# Tuning a minibinder against a mismatch-specific DNA glycosylase

This site poses a problem of mixed chemistry: hydrophobic side chains from strands and a helix lie beside charged groups and polar loops. A binder has to cover the greasy parts without stranding polar groups away from water. The target is a mismatch-specific DNA glycosylase from Micrococcaceae, and the binder has 67 residues.

Target sequence: MAGEKLPDIMGPDLGVVFVGASAGKRSAEAGHYYSNGGNRFYRWLHETGFTPNLLKPTDDHLLPVFGIGLTDLSKTYAGMDGSEEQSDSFDCKGLIDRLTTLRPKVVAFAGKLGVEASFGSFIGYFGDVHFGPQDWAVGESLVFVLPSTSSANPATRPLKGVNGLERPPVDYWHGLAAFLDR

Starting binder: MTLAELLKKKFKEFKEANPDGTFAEFLDIVFEVHAEFGKSLVIVADLFLTPEQAERLREKYPEFYSQ

A model of the two together, with the target as the first chain:
């Protein structure tokens, strides 16, 4: 627990656990997930039907009521994506241990950076990372990789999915919601 | 039972029998045996299968696409 930027918001047998790469600076300062201005996480959760109301970062502790958990690949780094410090802080084994213990139905990476930079090679996957359901699992959990909700990414620029077709980023979030019968 | 609960169980069984199997191949099996999830499966197929794979499923299970 020493040095953790955000505590996990998880419990056993949730429908989905969203996995970020690491906390953003504002999120670590506030103590709440996805607190950076312009972050689309809560808006997209509401728009796609994961939550019945638009939640705020200060509501993140309520997400398990809706079958949703939150964690990060790094629990000890806060800042911008893409640094060597971030990459060096990724804890793939620790993440797998937590997820296999709690057994969510789906593990959904909220962005592909952590998978591309570390998690893929850790589990022996060396192919290109595409958005959508993956052909590999974490324990008994199915895995999705979703477009990042960060405002650093274009909101509407189509992104290539596992089928080779390009869709707006939010469509992959809609696909997960449909998969989870939301 | 939710779609996700069913798919988690069935995907584990599929991968045990087919270690190199893809999610698209797995979904074809799910469409065959679980018509009660047809609407949700159509949405998932549209987003995650190739047009060719999706067309094969539409031809095989037209009842999901006319509901």
């Amino acid at each position: 627990m020493a040095g953790e930027k955000l505590p996990d918001i998880m419990g056993p047998d949730l429908g989905v656990v969203f996995v970020g790469a690491s906390a953003g600076k504002r999120s670590a300062e506030a103590g709440h997930y996805y607190s950076n201005g312009g972050n689309r996480f809560y808006r997209w959760l509401h728009e796609t039907g994961f939550t019945p109301n638009l939640l705020k970062p200060t509501d993140d502790h309520l997400l398990p009521v809706f079958g949703i958990g939150l964690t990060d690949l790094s629990k000890t780094y806060a800042g911008m994506d893409g640094s060597e410090e971030q990459s060096d802080s990724f804890d793939c084994k620790g993440l797998i241990d937590r997820l296999t213990t709690l057994r969510p139905k789906v593990v959904a990476f909220a962005g592909k950076l952590g998978v591309e930079a570390s998690f893929g090679s850790f589990i022996g996957y060396f192919g290109d990372v595409h958005f959508g359901p993956q052909d590999w699992a974490v324990g008994e959990s199915l895995v999705f990789v979703l477009p990042s909700t960060s405002s650093a990414n274009p909101a509407t620029r189509p992104l290539k999915g596992v089928n080779g077709l390009e869709r707006p980023p939010v469509d992959y979030w809609h696909g997960l919601a449909a998969f989870l019968d939301r | 039972m939710t779609l996700a609960e069913l798919l988690k169980k069935k995907f584990k069984e599929f991968k045990e029998a087919n270690p190199d199997g893809t999610f698209a191949e797995f979904l074809d099996i799910v469409f065959e045996v679980h018509a009660e999830f047809g609407k949700s499966l159509v949405i998932v197929a549209d987003l995650f299968l190739t047009p060719e794979q999706a067309e094969r499923l539409r031809e095989k299970y037209p009842e999901f696409y006319s509901q």

Nothing here is measured in a lab: structures and outcomes alike are computed predictions. Target residues are labelled as such, and all others belong to the binder.

## 1. T2D and L49G

With the loop mutations T2D and L49G, the design ranks better than the start and becomes the working design. The starting binder has no reliable placement on the target, but this one does. D2 forms a salt bridge with target K105, and the G49 backbone hydrogen-bonds to target N163. The added charge may help, as may glycine's freedom to turn just after helix 3.

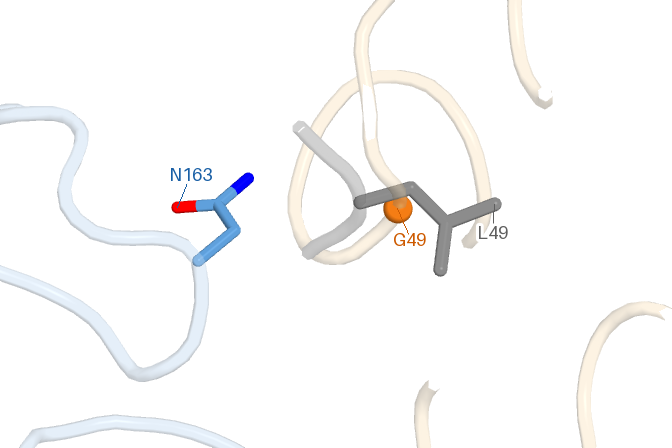
L49G beside target N163, with the old side chain in gray, the new residue in orange and the target in blue. In every panel, a dashed line is a polar contact in that particular model; the text goes by what most predictions agree on, which may be fewer bonds.

## 2. D2Q and F48H

D2Q with F48H is predicted to bind far worse, so both are dropped. The binder no longer has a convincing position. Glutamine lacks the charge that pairs D2 with target K105. F48, on helix 3, nestles among target G132, P133, F144, V162, Y172 and G175, a largely nonpolar pocket that probably suits a smaller, more polar histidine poorly.

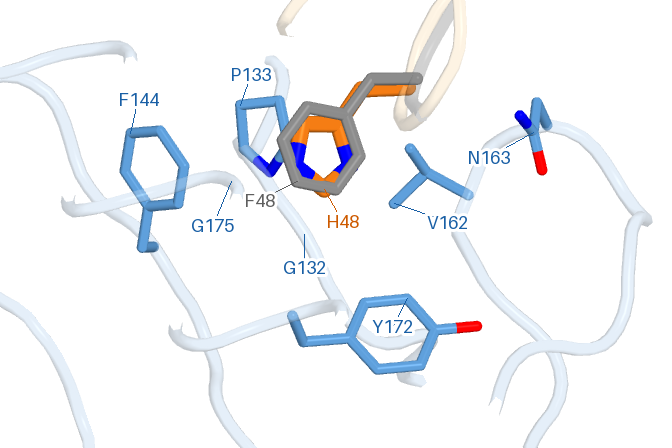
F48H among target G132, P133, F144, V162, N163, Y172 and G175.

## 3. E5W and L7M

Putting E5W and L7M into helix 1 makes the modelled interaction much weaker, and neither stays. In the working design, E5 rests against target K105 and L7 against target F179. Tryptophan replaces an acid near a lysine with a bulky ring, while methionine is more flexible than leucine. Either could hurt, but the variant's placement is too uncertain to show how.

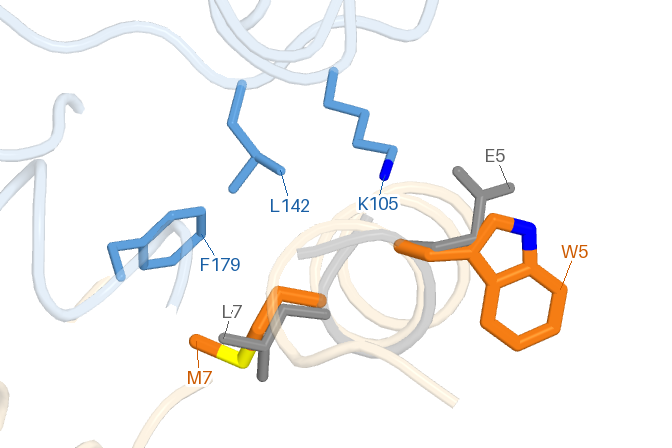
L7M and E5W with target K105, L142 and F179.

## 4. L7R and S40M

The design carrying L7R and S40M ranks far worse and is set aside. No dependable complex emerges. Arginine puts a charge where L7 meets the ring of target F179, and methionine lacks the hydroxyl of loop residue S40, which hydrogen-bonds to target D181. Both are plausible costs.

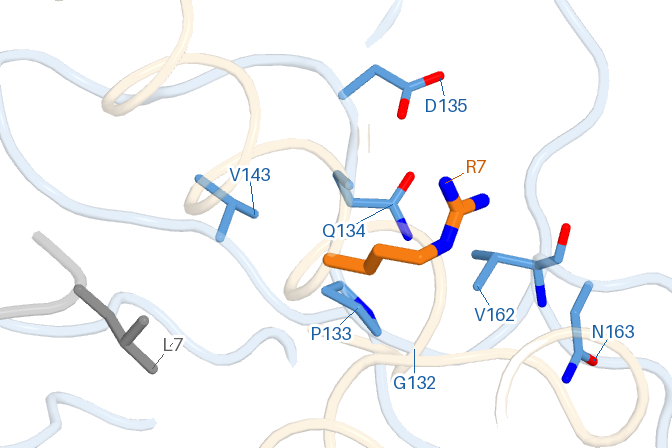
L7R, superimposed on the earlier pose, near target P133, Q134, D135 and V162.

## 5. K15R and S40L

Combining K15R with S40L gives much weaker predicted binding, leaving the working design unchanged. K15, on helix 1, hydrogen-bonds to the backbone of target D135, and S40 to target D181, whereas the variant cannot be placed reliably. Arginine can still donate hydrogen bonds, though with different geometry. Leucine's side chain cannot, which makes it a suspect without isolating it.

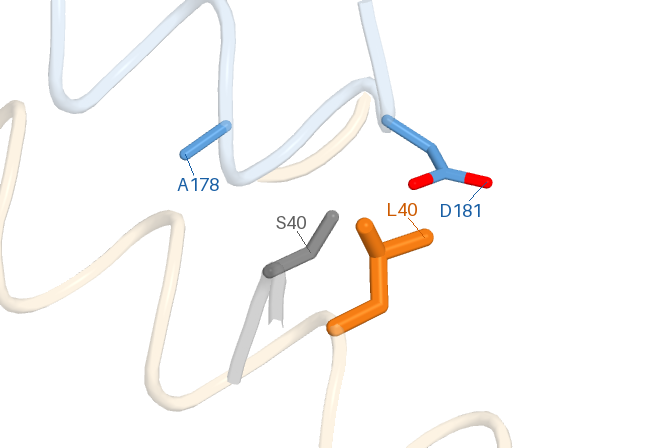
S40L, overlaid on the earlier pose, beside target A178 and D181.

## 6. H34F

On its own, H34F in helix 2 is predicted to bind far worse and is not kept. H34 has no consistent target contact in the working design, yet replacing it leaves the binder without a well-defined position. The contacts do not explain this.

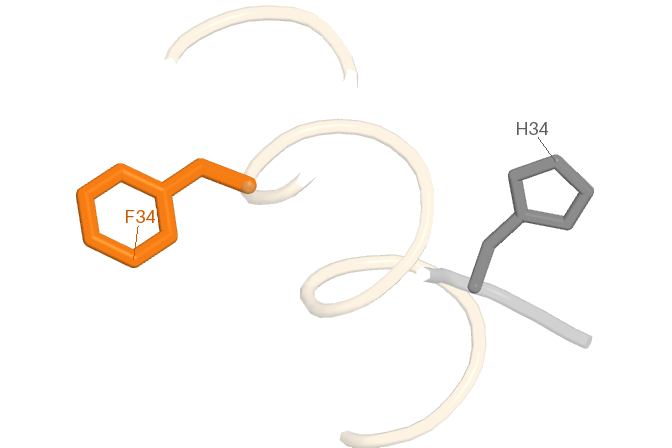
H34F, superimposed on the earlier pose, with no target residue near enough to draw.

## 7. L3E and F23K

L3E and F23K together weaken the modelled interaction sharply, and both are discarded. L3, on helix 1, lies against target D181, where glutamate would put two acids together. F23, on helix 2, covers target P133 and F179 while its backbone hydrogen-bonds to target D135, so lysine would bring charge onto a nonpolar surface. Either mismatch could explain why the variant finds no clear binding mode.

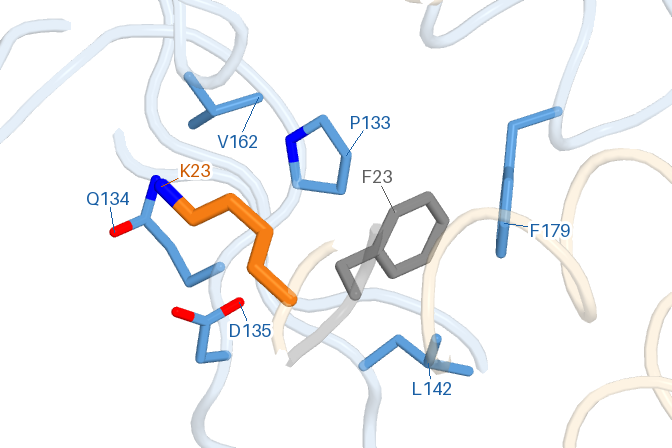
F23K, overlaid on the earlier pose, with target P133, Q134, D135, L142, V162 and F179.

## 8. F11R and D46E

With F11R and D46E, the binder is predicted to bind more tightly, and both join the working design. R11, on helix 1, leans on target L142 as phenylalanine does, presumably through its hydrocarbon stem. E46, on helix 3, keeps the backbone hydrogen bond to target R167.

The new contacts are on helix 2, where V30 and H34 now touch target F179 and H34 hydrogen-bonds to its backbone. The benefit may therefore come from a shift in how the binder sits.

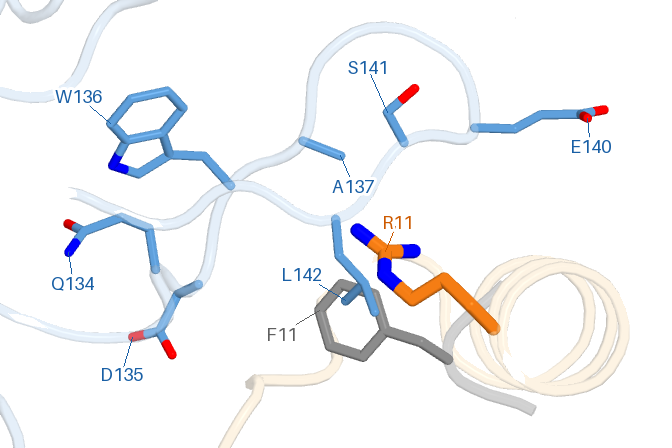
F11R beside target D135, W136, A137, E140 and L142.

## 9. H34F

Made in the updated working design, H34F ranks far worse and is again rejected. Phenylalanine still touches target F179 but cannot make histidine's hydrogen bond to that residue's backbone. K39 gains contact with target D181, while K12 leaves target E140 and T22 leaves target D135. These losses may matter here, although the missing hydrogen bond cannot account for design 6, where there is none to lose.

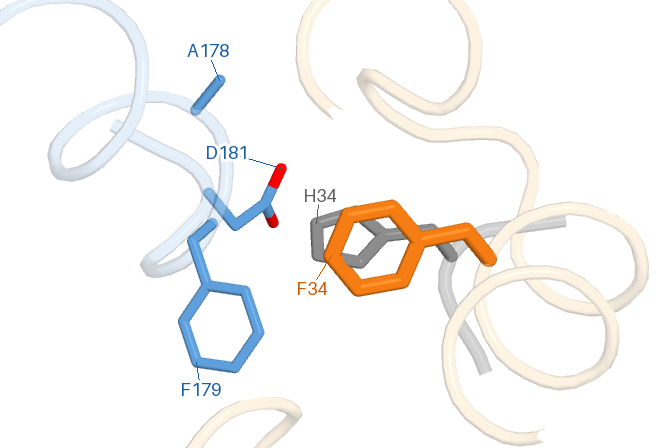
H34F with target A178, F179 and D181.

## 10. R11Y and I43E

Pairing R11Y with I43E makes predicted binding much worse, so neither is carried forward. The variant has no trustworthy placement. Tyrosine puts a rigid ring where R11 meets target L142, although earlier designs dock with phenylalanine there. The likelier problem, by inference, is glutamate's charge where I43, on helix 3, covers the methyl group of target A178.

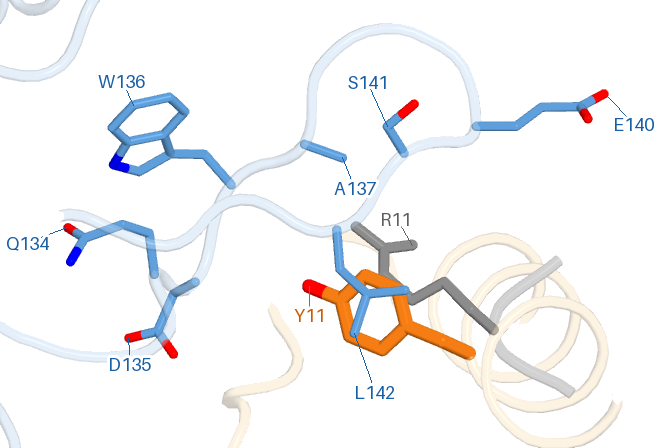
R11Y near target D135, W136, A137, E140 and L142.

## 11. F23I and L41P

F23I and L41P make the modelled interaction far stronger, and the working design takes both. F23 contacts target P133, L142 and F179, with a backbone hydrogen bond to target D135. The smaller I23 instead sits against target Q134, D135 and V162. Position 41, at the start of helix 3, has no lasting target contact before or after.

Elsewhere, L7 and K8 reach target L142 and D2 regains its salt bridge with target K105, while L3, K12 and T22 lose contacts. Isoleucine may let the helices reseat, and proline often suits a helix's first turn, but their contributions cannot be separated.

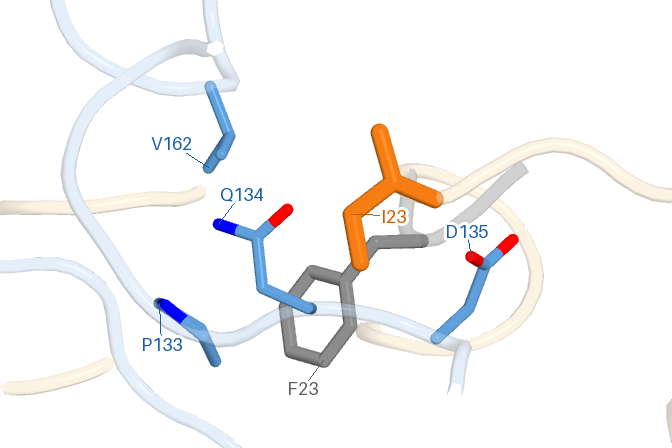
F23I, with the old binder superimposed on the new pose, beside target P133, Q134, D135 and V162.

## 12. R11N and F26E

The R11N and F26E design is predicted to bind much more weakly and is dropped. By now R11 stretches across target A137 and L142 and hydrogen-bonds to the backbone of target D135, a job for which asparagine is probably too short. F26, on helix 2, lies against target Q134 and D135, where glutamate risks repulsion. The variant settles into no reliable arrangement.

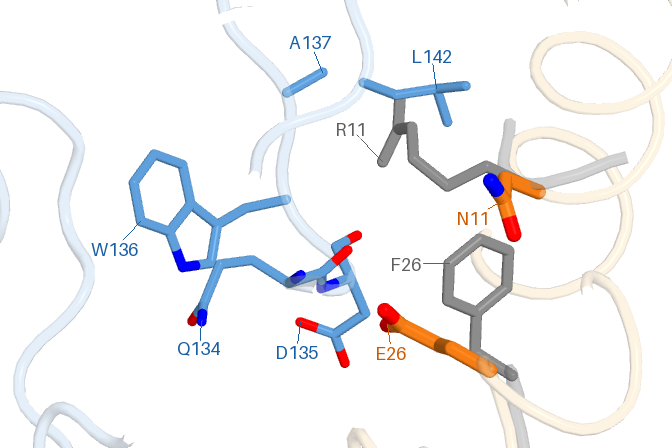
R11N and F26E, overlaid on the earlier pose, with target Q134, D135, W136, A137 and L142.

## 13. K15N and L47Y

K15N plus L47Y ranks far worse, and the working design stands. K15 has a salt bridge with target D135, whereas the shorter, neutral N15 makes no persistent contact. On helix 3, Y47 keeps leucine's contacts with target N163, R167 and D171 and adds target H174 and G175. Other contacts shuffle, with L7 leaving target L142 and R11 leaving target A137. The lost charge pair or a displacement by the larger ring could be responsible.

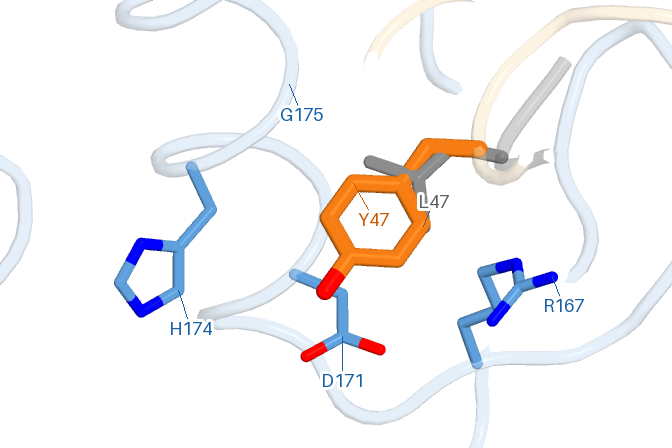
L47Y beside target R167, D171, H174 and G175.

## 14. E46M and L47P

After E46M and L47P, the modelled interaction is far weaker, so neither is retained. The backbone hydrogen bonds to target R167 and N163 survive. M46 adds packing against target R167 and D171, while P47 trades target R167 for target Y172. On helix 1, however, L7 and K8 both lose target L142. Proline late in helix 3 may distort it and tilt the binder.

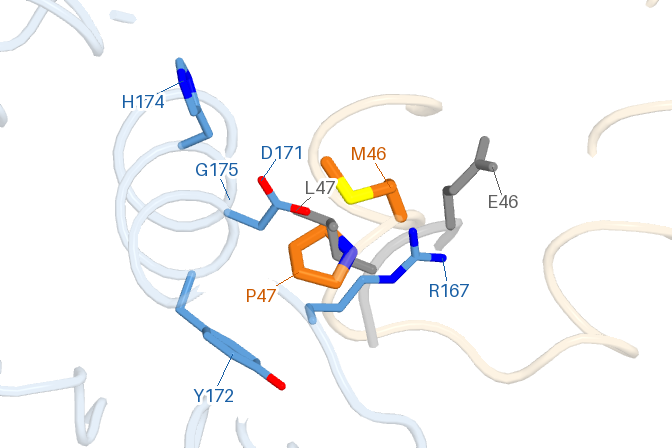
L47P and E46M with target R167, D171, Y172, H174 and G175.

## 15. H34F

In the current working design, H34F is predicted to bind better and is kept. As in design 9, F34 stays against target F179 and gives up the hydrogen bond. This time K39 gains a hydrogen bond to the backbone of target A178, while V30 loses contact with target F179.

Only F23I and L41P distinguish this sequence from design 9, so that pair changes the effect of H34F. Perhaps the reseated binder accommodates the nonpolar ring more comfortably.

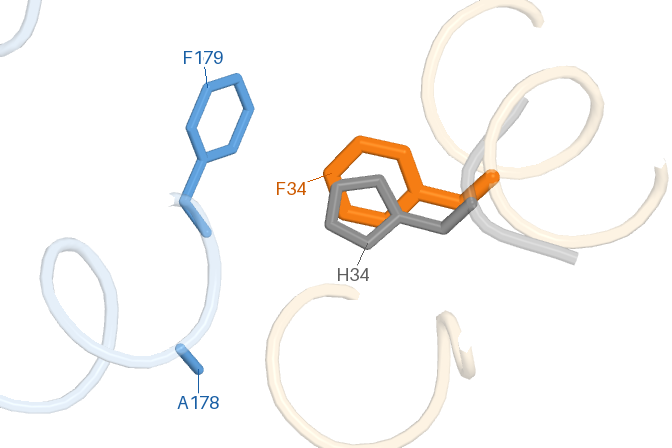
H34F next to target A178 and F179.

## 16. I43L

I43L leaves predicted binding about the same, so the working design keeps isoleucine. I43 rests on target A178, while L43 only grazes target H174. Gains elsewhere, including F34 against target A178, may offset losses such as the hydrogen bond from K8 to the backbone of target P104.

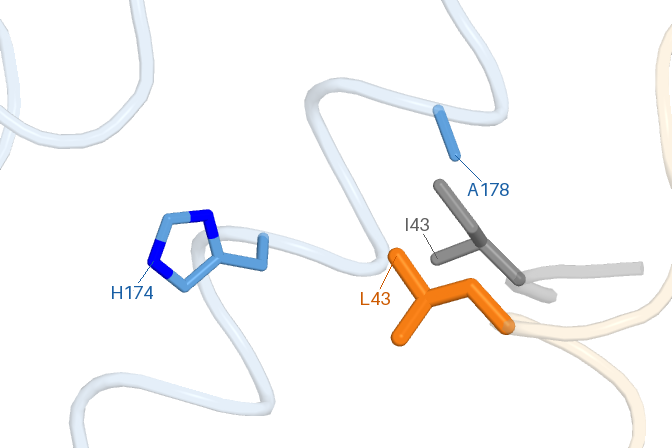
I43L with target H174 and A178.

## The final design

The best overall is design 15, which ranks far better than the start and has a confidently predicted interface. It carries T2D, F11R, F23I, H34F, L41P, D46E and L49G.

Final sequence: MDLAELLKKKRKEFKEANPDGTIAEFLDIVFEVFAEFGKSPVIVAELFGTPEQAERLREKYPEFYSQ

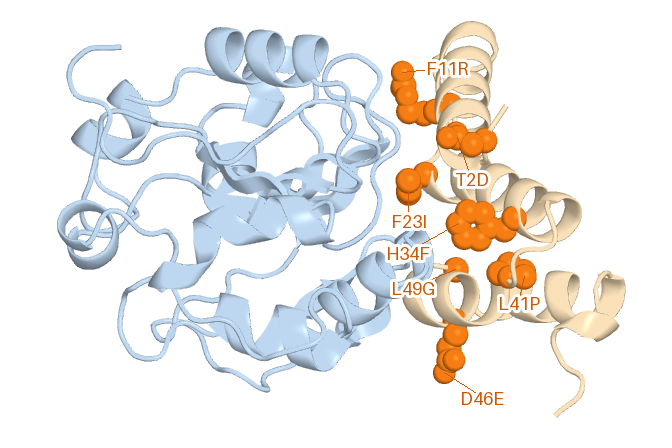
The whole final complex, with the target in pale blue, the binder in pale orange and side chains that differ from the start as orange spheres.

## What this target wants from a binder

The predictions favor a nonpolar center. F48 fills the pocket around target P133, F144, V162 and Y172, while L7, F34, I43 and V44 between them cover target L142, A178 and F179. I23, F26 and L27 line the target loop from P133 to D135, and L47 lies against target R167 and D171.

Around that center, they favor long, charged side chains: R11 and K15 at target D135, K8 at the backbone of target P104, K39 at target D181 and E5 at target R103. The backbones of E46, L47 and G49 add hydrogen bonds to target R167 and N163.

They disfavor designs that put charged or polar residues at positions 7, 23, 26, 43 or 48, shorten R11 or K15, or replace L47 with tyrosine or proline. Each of those mutations comes paired with another, so the individual warnings are tentative. Position 34 depends on its surroundings: phenylalanine is favored there only in the design that also has I23 and P41.